# Fitting a nanobody to an NAD(P)-dependent oxidoreductase

This site on an NAD(P)-dependent oxidoreductase from Pseudomonadota mixes aromatic rings with charged side chains and exposed loop backbone. A binder has to cover the rings while supplying partners for the polar groups it shields from water. All structures and outcomes here are computed, so experiments could tell a different story.

Target sequence: MVNQLCIAGIVQGLAEGMALAKAADLNIPAVMETIAEAAAGSWQMSNRWKTMAAGEYEFGFAVDWMRKDLGIALREVSRLGGTAPLAALVDQFYADVQHEGGGQWDTSSLLTRLQR

Starting nanobody: QVQLQESGGGLVMTGGSLRLSCAVSGRSVSSLNTAWFRQAPGKEREFVSGMLVRFGSSYSADSVKDRFTISRDKTKNTVYLQMNSLKPEDTAVYYCAARDDDPDLRIDRPEDLAYWGQGTQVTVSS

Modelled complex:
């Protein structure tokens, strides 16, 4: 549960950062390689930025499974009297990915929502 | 070197229960992602339920969720599939499968699994 709450925020932040870099026509490899070794770095950044840049998502941890896990985590947070508003929002973003037919895509597919 | 051997299949009435076992040798069951697949006559092998090594997380196909539960026993080095509320459409050969943990690969894709058992027949009669 805790791991998936953290991942939801990490991957959404990564997706938004990459969407900005793409919209600004930045050198994606240079940006990602620099940031990955700094405070914004994460396992998800280091291991997913290349596939995200290439639009490749048919691997990894399915969006369908991530939504199951987030659902469990959100119910437990509520049962304990807490809130997880970012995770709740990102869970809805994964619902958008499922609507596009991406239920079997890796969790990094959040970027697909941001590309127009 | 990893070997998987299923047991526990058989004939059971609709609404009945059955527990399948998969004995794992050559590696600890705790170090492998494990999954159950099934194949009905004339159909492709389909994912039933799987367990990831970290924290015992499990995932099941929609057709069997709430009825089937995957579990493991480290002492016996065995993976189980508890099958409740069985239906005739659950009739199939059930296979145990496993692979080393790899964040890029899926336990619900047959081509991503490295080790397979021989299968055990489950028949659900009306």
């Amino acid at each position: 549960m805790v791991n998936q709450l953290c991942i939801a925020g990490i991957v959404q932040g990564l997706a938004e950062g990459m969407a900005l870099a793409k919209a600004a026509d930045l050198n994606i490899p240079a940006v990602m390689e620099t940031i990955a070794e700094a405070a914004a770095g994460s396992w998800q950044m280091s291991n997913r930025w290349k596939t995200m840049a290439a639009g490749e998502y048919e691997f990894g941890f399915a969006v369908d499974w991530m939504r199951k896990d987030l659902g469990i985590a959100l119910r437990e947070v509520s049962r304990l009297g807490g809130t997880a508003p970012l995770a709740a929002l990102v869970d809805q973003f994964y619902a958008d990915v499922q609507h596009e037919g991406g239920g079997q895509w890796d969790t990094s597919s959040l970027l697909t929502r941001l590309q127009r | 070197q990893v070997q998987l051997q299923e047991s526990g299949g058989g004939l059971v009435m609709t609404g009945g229960s059955l527990r399948l076992s998969c004995a794992v040798s050559g590696r600890s069951v705790s170090s492998l992602n494990t999954a159950w697949f099934r194949q009905a006559p004339g159909k492709e092998r389909e994912f039933v339920s799987g367990m990831l090594v970290r924290f015992g997380s499990s995932y099941s196909a929609d057709s069997v969720k709430d009825r089937f539960t995957i579990s493991r026993d480290k002492t016996k080095n065995t993976v189980y599939l508890q099958m409740n509320s069985l239906k005739p459409e659950d009739t199939a050969v059930y296979y145990c499968a496993a692979r080393d943990d790899d964040p890029d690969l899926r336990i619900d894709r047959p081509e991503d699994l490295a080790y397979w058992g021989q299968g055990t027949q489950v028949t659900v009669s009306s």

Numbering is sequential along each chain, not by an antibody scheme. Substitutions are always in the binder, and each candidate is built on and compared with the baseline, the best design so far.

## 1. D104V+D108N

Given D104V+D108N, the binder is predicted to bind worse. In its CDR3, Asp104 forms a salt bridge with target Arg48 and a backbone hydrogen bond with target Gly60, while Asp108 rests against target Trp65. The candidate removes both charges and cannot be placed reliably, so the cause is unresolved.

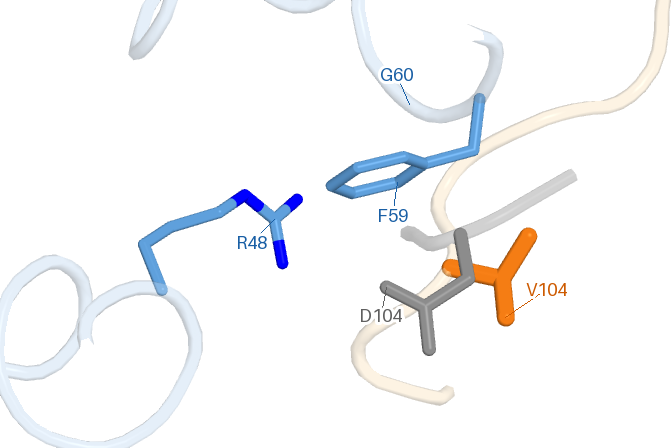
D104V near target Arg48, Phe59 and Gly60, with the old side chain gray, the new one orange and the target blue. Dashes in these pictures mark polar contacts in a single prediction; the description keeps to bonds found in a majority of the models.

## 2. Y59M

If Y59M were made, predicted binding would be compromised. Binder Tyr59, in CDR2, lies against target Phe61, Trp65, Lys68 and Asp69 and hydrogen-bonds to Asp69. Methionine lacks both ring and hydroxyl, but the modelled pose is too uncertain to show whether either matters.

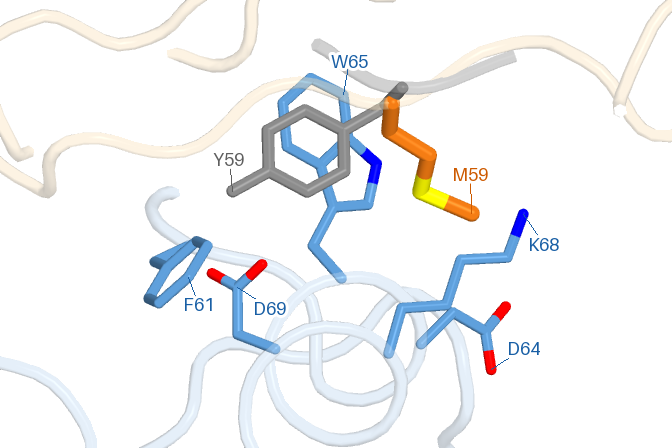
Y59M beside target Phe61, Trp65, Lys68 and Asp69.

## 3. R106N+I107Y

Upon R106N+I107Y, the complex is predicted to form far less readily. In CDR3, Arg106 lies along target Phe59 and Gly60 and hydrogen-bonds to target Gln104, while Ile107 touches target Trp65. Asparagine may be too short or tyrosine too bulky; no dependable pose emerges to settle it.

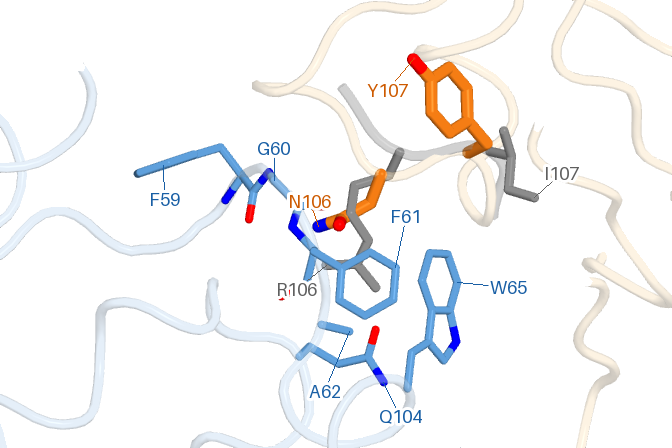
R106N+I107Y laid onto the earlier pose, near target Phe59, Gly60, Trp65 and Gln104.

## 4. D108V

The D108V variant's predicted binding falls far short of the baseline's. Binder Asp108 touches target Trp65, and a hydrophobic side chain might seem a better neighbour for that ring. With no trustworthy pose for valine, the contacts leave the loss unexplained.

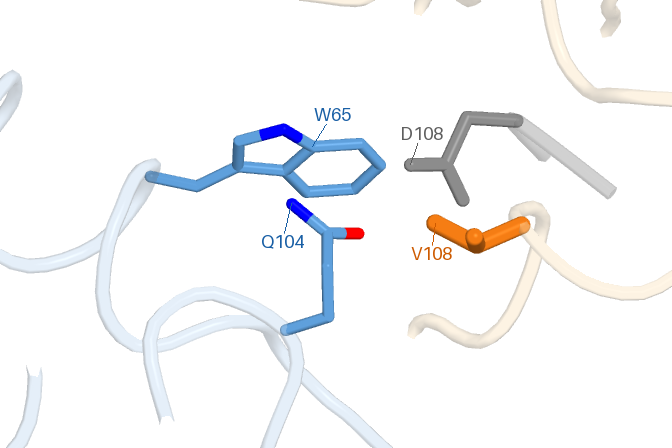
D108V beside target Trp65 and Gln104.

## 5. F55Y+G56I+D104T

With F55Y+G56I+D104T in place, predicted binding rises sharply, and this becomes the baseline. In CDR2, Phe55 and Gly56 have no steady contacts. Their replacements both engage: Tyr55 sits against target Ile7 and Phe61, hydrogen-bonds to target Gln44 and Arg48, and bonds through its backbone to target Asn3 and Gln4, while Ile56 covers Asn3.

Binder Thr104 only grazes target Phe59 and Gly60, giving up aspartate's salt bridge and backbone bond. Binder Leu52, Arg54 and Ser57 gain contact with target Trp65, Trp43 and Phe61 respectively, while binder Ser58 loses its backbone bond to target Lys68. A better-seated CDR2 plausibly explains the gain, though no single substitution can take the credit.

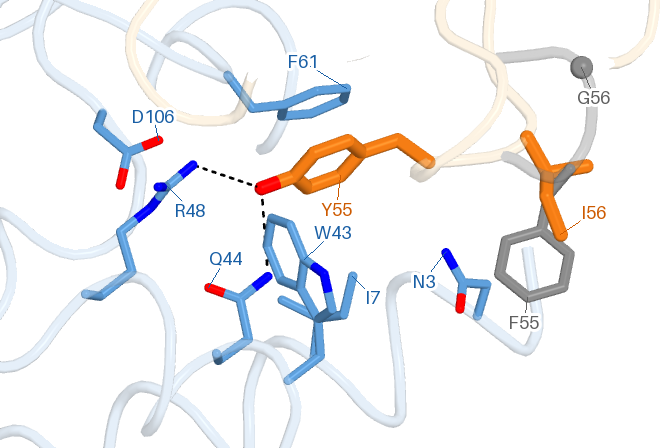
F55Y+G56I, with the old binder laid onto the new pose, near target Asn3, Ile7, Gln44, Arg48 and Phe61.

## 6. R54T+S58G+R106L

If the binder is given R54T+S58G+R106L, it is expected to bind far worse. Binder Arg54 leans on target Trp43, Ser58 has no steady partner, and Arg106 spans target Phe59, Gly60, Trp65 and Gln104. Losing the long arginines could matter, but the candidate has no reliable pose to confirm it.

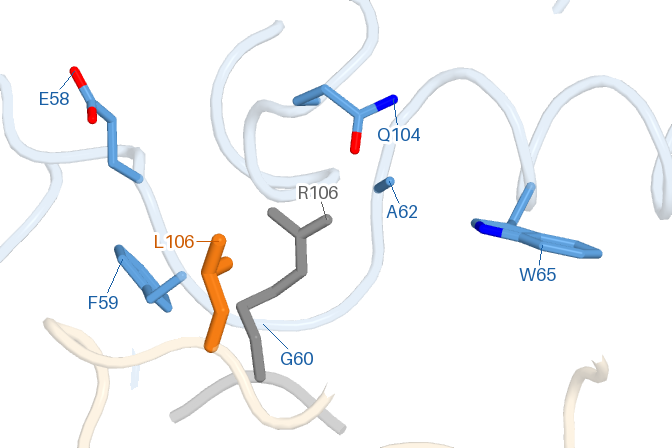
R106L among target Phe59, Gly60, Trp65 and Gln104.

## 7. R54E+Y59D

Making R54E+Y59D would weaken modelled binding. Binder Glu54 keeps the contact with target Trp43. Binder Asp59 still touches target Trp65 and forms a salt bridge with Lys68, but loses Phe61 and Asp69. Target Lys68 also pairs with binder Asp62 and comes near the like charge of binder Lys65. The new salt bridges apparently do not repay these costs.

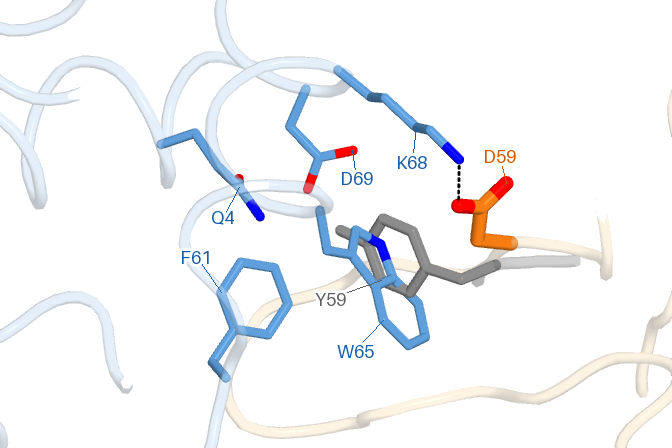
Y59D near target Phe61, Trp65, Lys68 and Asp69.

## 8. N33D+R99M

Upon N33D+R99M, the complex is expected to form more readily, and both substitutions join the baseline. Neither position 33 in CDR1 nor 99 in CDR3 steadily touches the target, before or after. An effect on loop shape or overall charge is possible, but the contacts offer no explanation.

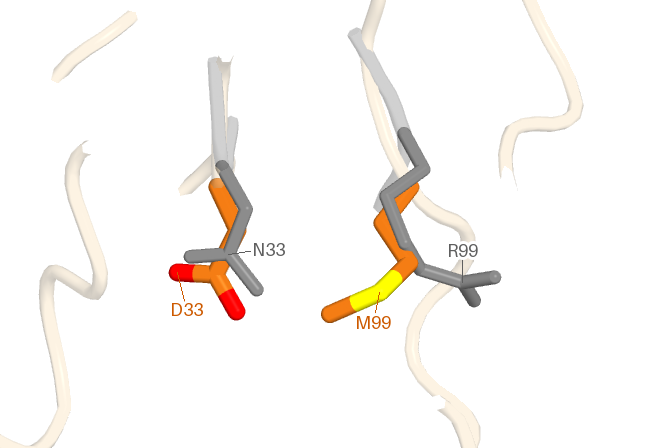
N33D+R99M, with no target residue close enough to draw.

## 9. L52S

The L52S variant's predicted binding roughly parallels the baseline's, and leucine stays. In CDR2, Leu52 contacts target Phe61 and Trp65, whereas serine only brushes Phe61. Binder Ser58 regains its bond to target Lys68 as binder Tyr59 loses its bond to target Asp69. Leucine's packing seems either dispensable or compensated.

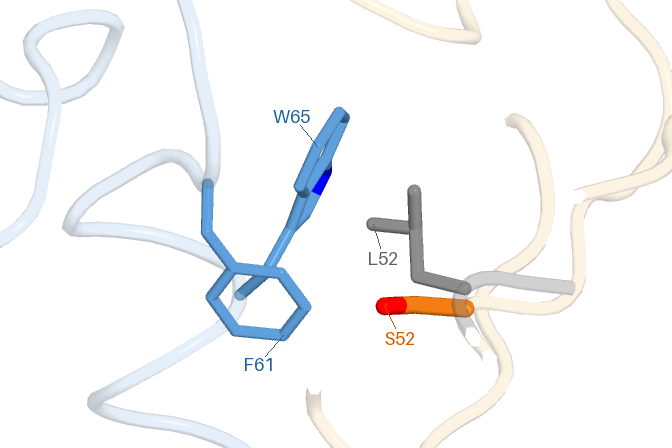
L52S beside target Phe61 and Trp65.

## 10. Y59M

With Y59M in place, modelled binding rises, and the substitution is carried forward. Methionine keeps tyrosine's contacts with target Phe61 and Trp65 but drops Asp69. Binder Ser58 recovers its backbone bond to target Lys68, while binder Leu52 leaves Trp65.

The same substitution is unfavourable in candidate 2. A flexible hydrophobic side chain may suit these rings only in the context of the intervening changes.

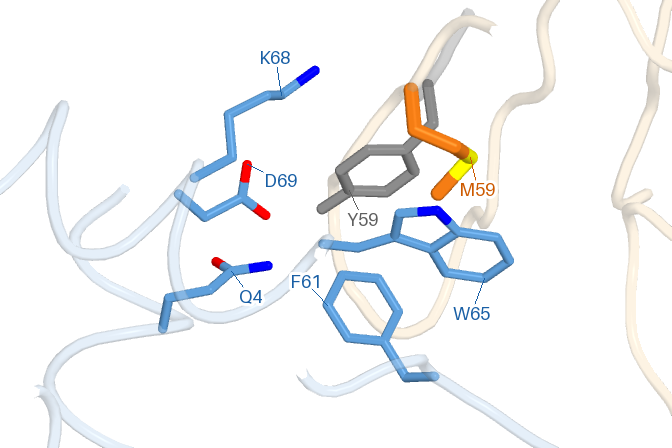
Y59M near target Gln4, Phe61, Trp65, Lys68 and Asp69.

## 11. Y55R+L105P

Given Y55R+L105P, the binder is predicted to bind much worse. Its Arg55 still meets target Ile7 and Phe61, but its side chain bonds to target Gln4 and Thr107 instead of Gln44 and Arg48. In CDR3, proline, which has no amide hydrogen, loses Leu105's backbone bond to target Gly60, although binder Thr104 picks one up. Either substitution could be responsible.

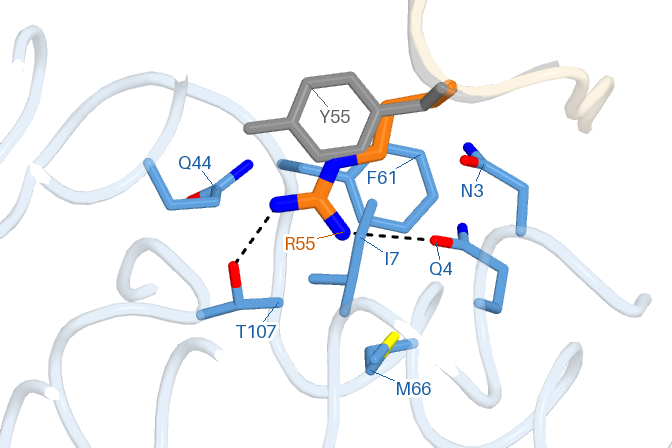
Y55R among target Gln4, Ile7, Gln44, Phe61 and Thr107.

## 12. S57R+S58R+D108T

If S57R+S58R+D108T were made, binding would be expected to suffer. Binder Arg57 turns serine's hydrogen bond with target Asp69 into a salt bridge, but Arg58 loses the backbone bond to target Lys68, which now lies near binder Lys65. Binder Thr108 stays on target Trp65 while Ile107 leaves it. Added positive charge near Lys68 may contribute to the loss.

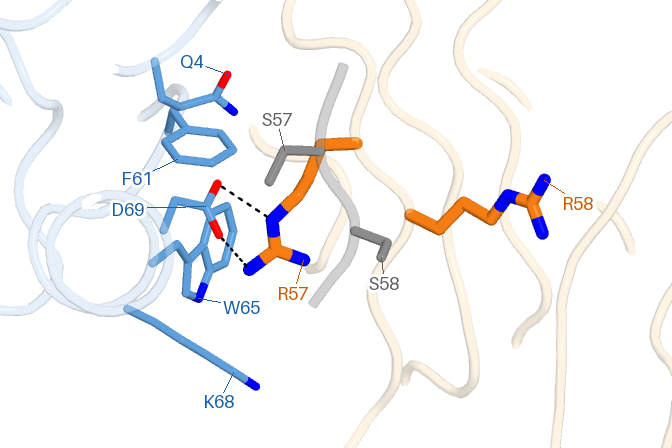
S57R+S58R near target Phe61, Lys68 and Asp69.

## 13. Y55V+S58R+D108G

Upon Y55V+S58R+D108G, the modelled complex forms less readily. Binder Val55 keeps its backbone bonds and target Phe61 but no longer reaches target Ile7, Gln44 or Arg48. Binder Arg58 again lacks a steady partner, and Gly108 scarcely meets target Trp65. All three positions shed contacts, so the blame cannot be divided.

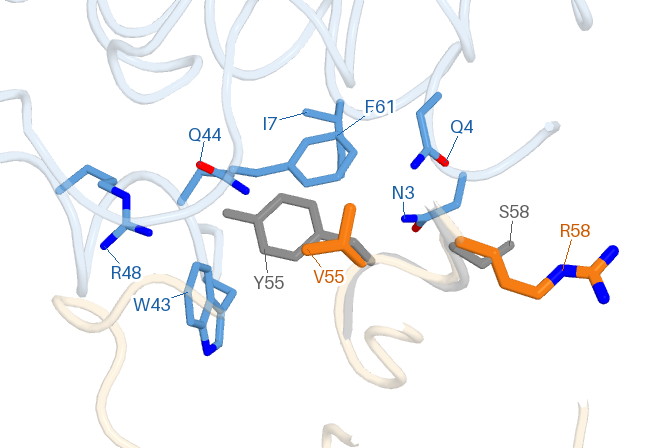
Y55V+S58R with target Ile7, Gln44, Arg48 and Phe61.

## 14. R106L

The R106L variant is predicted to underperform the baseline by a wide margin. Leucine retains target Phe59 but loses Gly60, Trp65 and the hydrogen bonds to Gln104's backbone and side chain. This single substitution suggests that the site needs arginine's reach and hydrogen-donating tip as well as its hydrocarbon stem.

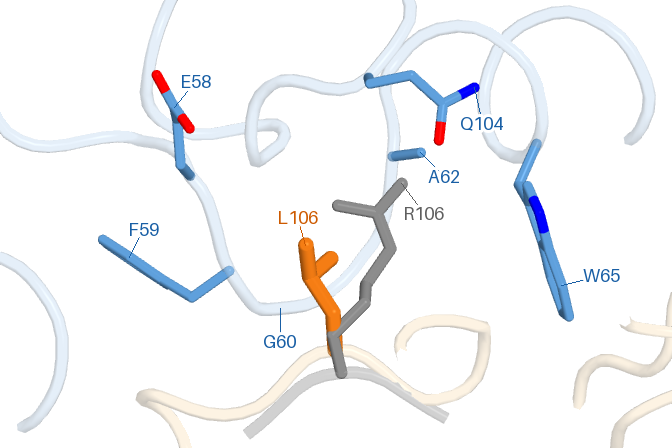
R106L beside target Phe59, Gly60, Trp65 and Gln104.

## 15. Y55N

With Y55N in place, predicted binding falls. Asparagine preserves the backbone bonds to target Asn3 and Gln4 and the contact with Phe61, but loses Ile7, Gln44 and Arg48. Polarity alone seems insufficient: tyrosine's ring both supplies packing and carries its hydroxyl out to distant partners.

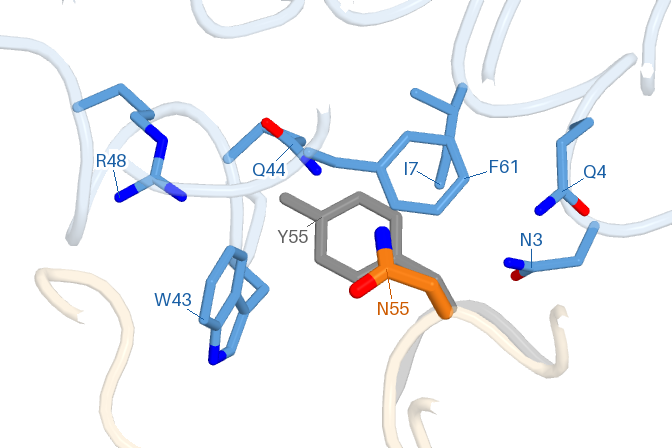
Y55N among target Asn3, Gln4, Ile7, Gln44, Arg48 and Phe61.

## 16. S57K+P103W

If given S57K+P103W, the binder is expected to bind far worse. Its Lys57 forms a salt bridge with target Asp69, while neighbouring Ser58 loses its bond to target Lys68. In CDR3, Trp103 keeps proline's contacts with target Trp43 and Arg48 but loses Asn47. These modest shifts do not fully explain the drop; the loss of proline's rigidity may contribute.

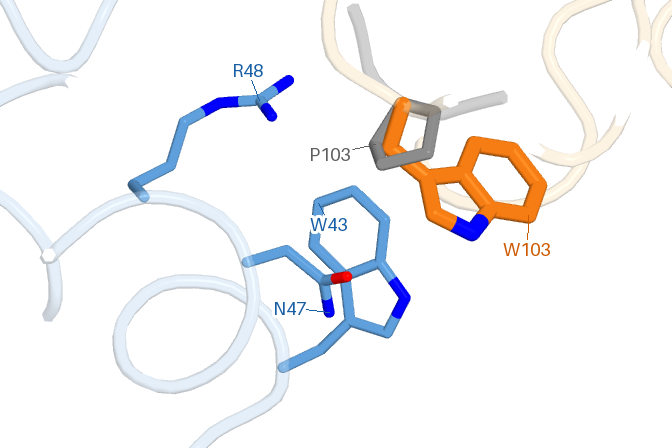
P103W beside target Trp43, Asn47 and Arg48.

## 17. T104D+R106Q

Making T104D+R106Q would severely compromise computed binding. Binder Asp104 only skims target Arg48, without restoring the original salt bridge. Binder Gln106 bonds to the backbones of target Phe59 and Gln104 but loses Gly60, Trp65 and the Gln104 side chain. Binder Ile107 and Asp108 also leave Trp65. The result fits a need for arginine, though T104D may share the cost.

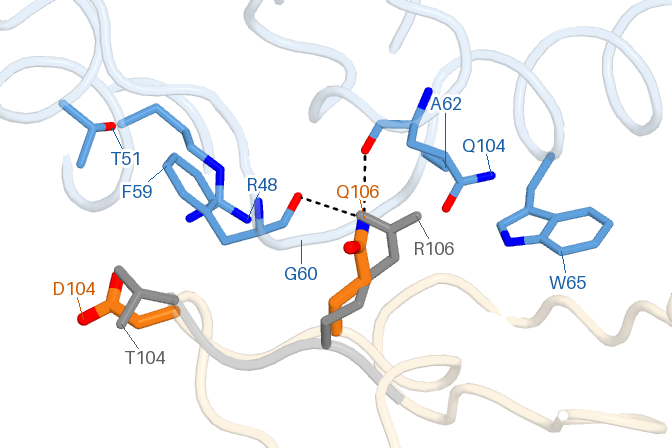
T104D+R106Q near target Arg48, Phe59, Trp65 and Gln104.

## The final design and what the target favours

The best design is candidate 10, which carries N33D+F55Y+G56I+Y59M+R99M+D104T. Its interface is confidently modelled, and its predicted binding is far better than the starting nanobody's.

Final sequence: QVQLQESGGGLVMTGGSLRLSCAVSGRSVSSLDTAWFRQAPGKEREFVSGMLVRYISSMSADSVKDRFTISRDKTKNTVYLQMNSLKPEDTAVYYCAAMDDDPTLRIDRPEDLAYWGQGTQVTVSS

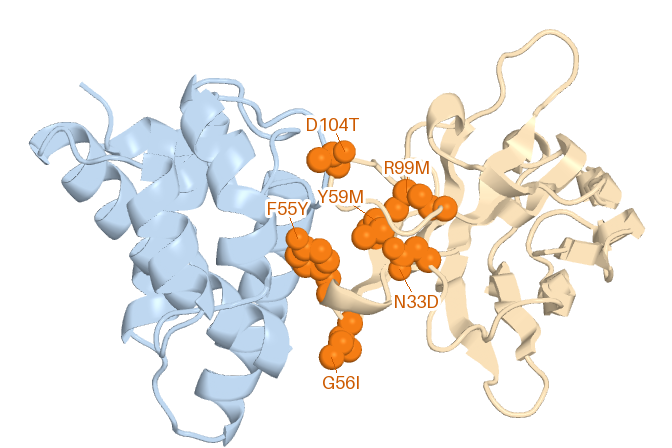
The final complex, with the target pale blue, the binder pale orange and side chains that differ from the start as orange spheres.

The predictions favour two binder anchors: tyrosine at 55, joining hydrophobic contact on target Ile7 and Phe61 to hydrogen bonds with Gln44 and Arg48, and arginine at 106, reaching along target Phe59 and Gly60 to Gln104. Around them, they favour methionine at 59 against target Phe61 and Trp65, provided the other retained substitutions are present, and the Asp33 and Met99 pair, which makes no steady contact. Position 52 tolerates serine.

On less direct evidence, the predictions favour keeping binder Ser58, Pro103 and Leu105, whose backbones bond to the target, and Ile107 and Asp108 against target Trp65. They argue against shortening either anchor and against chasing salt bridges to target Lys68 or Asp69, since every candidate that adds one, always alongside other substitutions, is predicted to bind worse.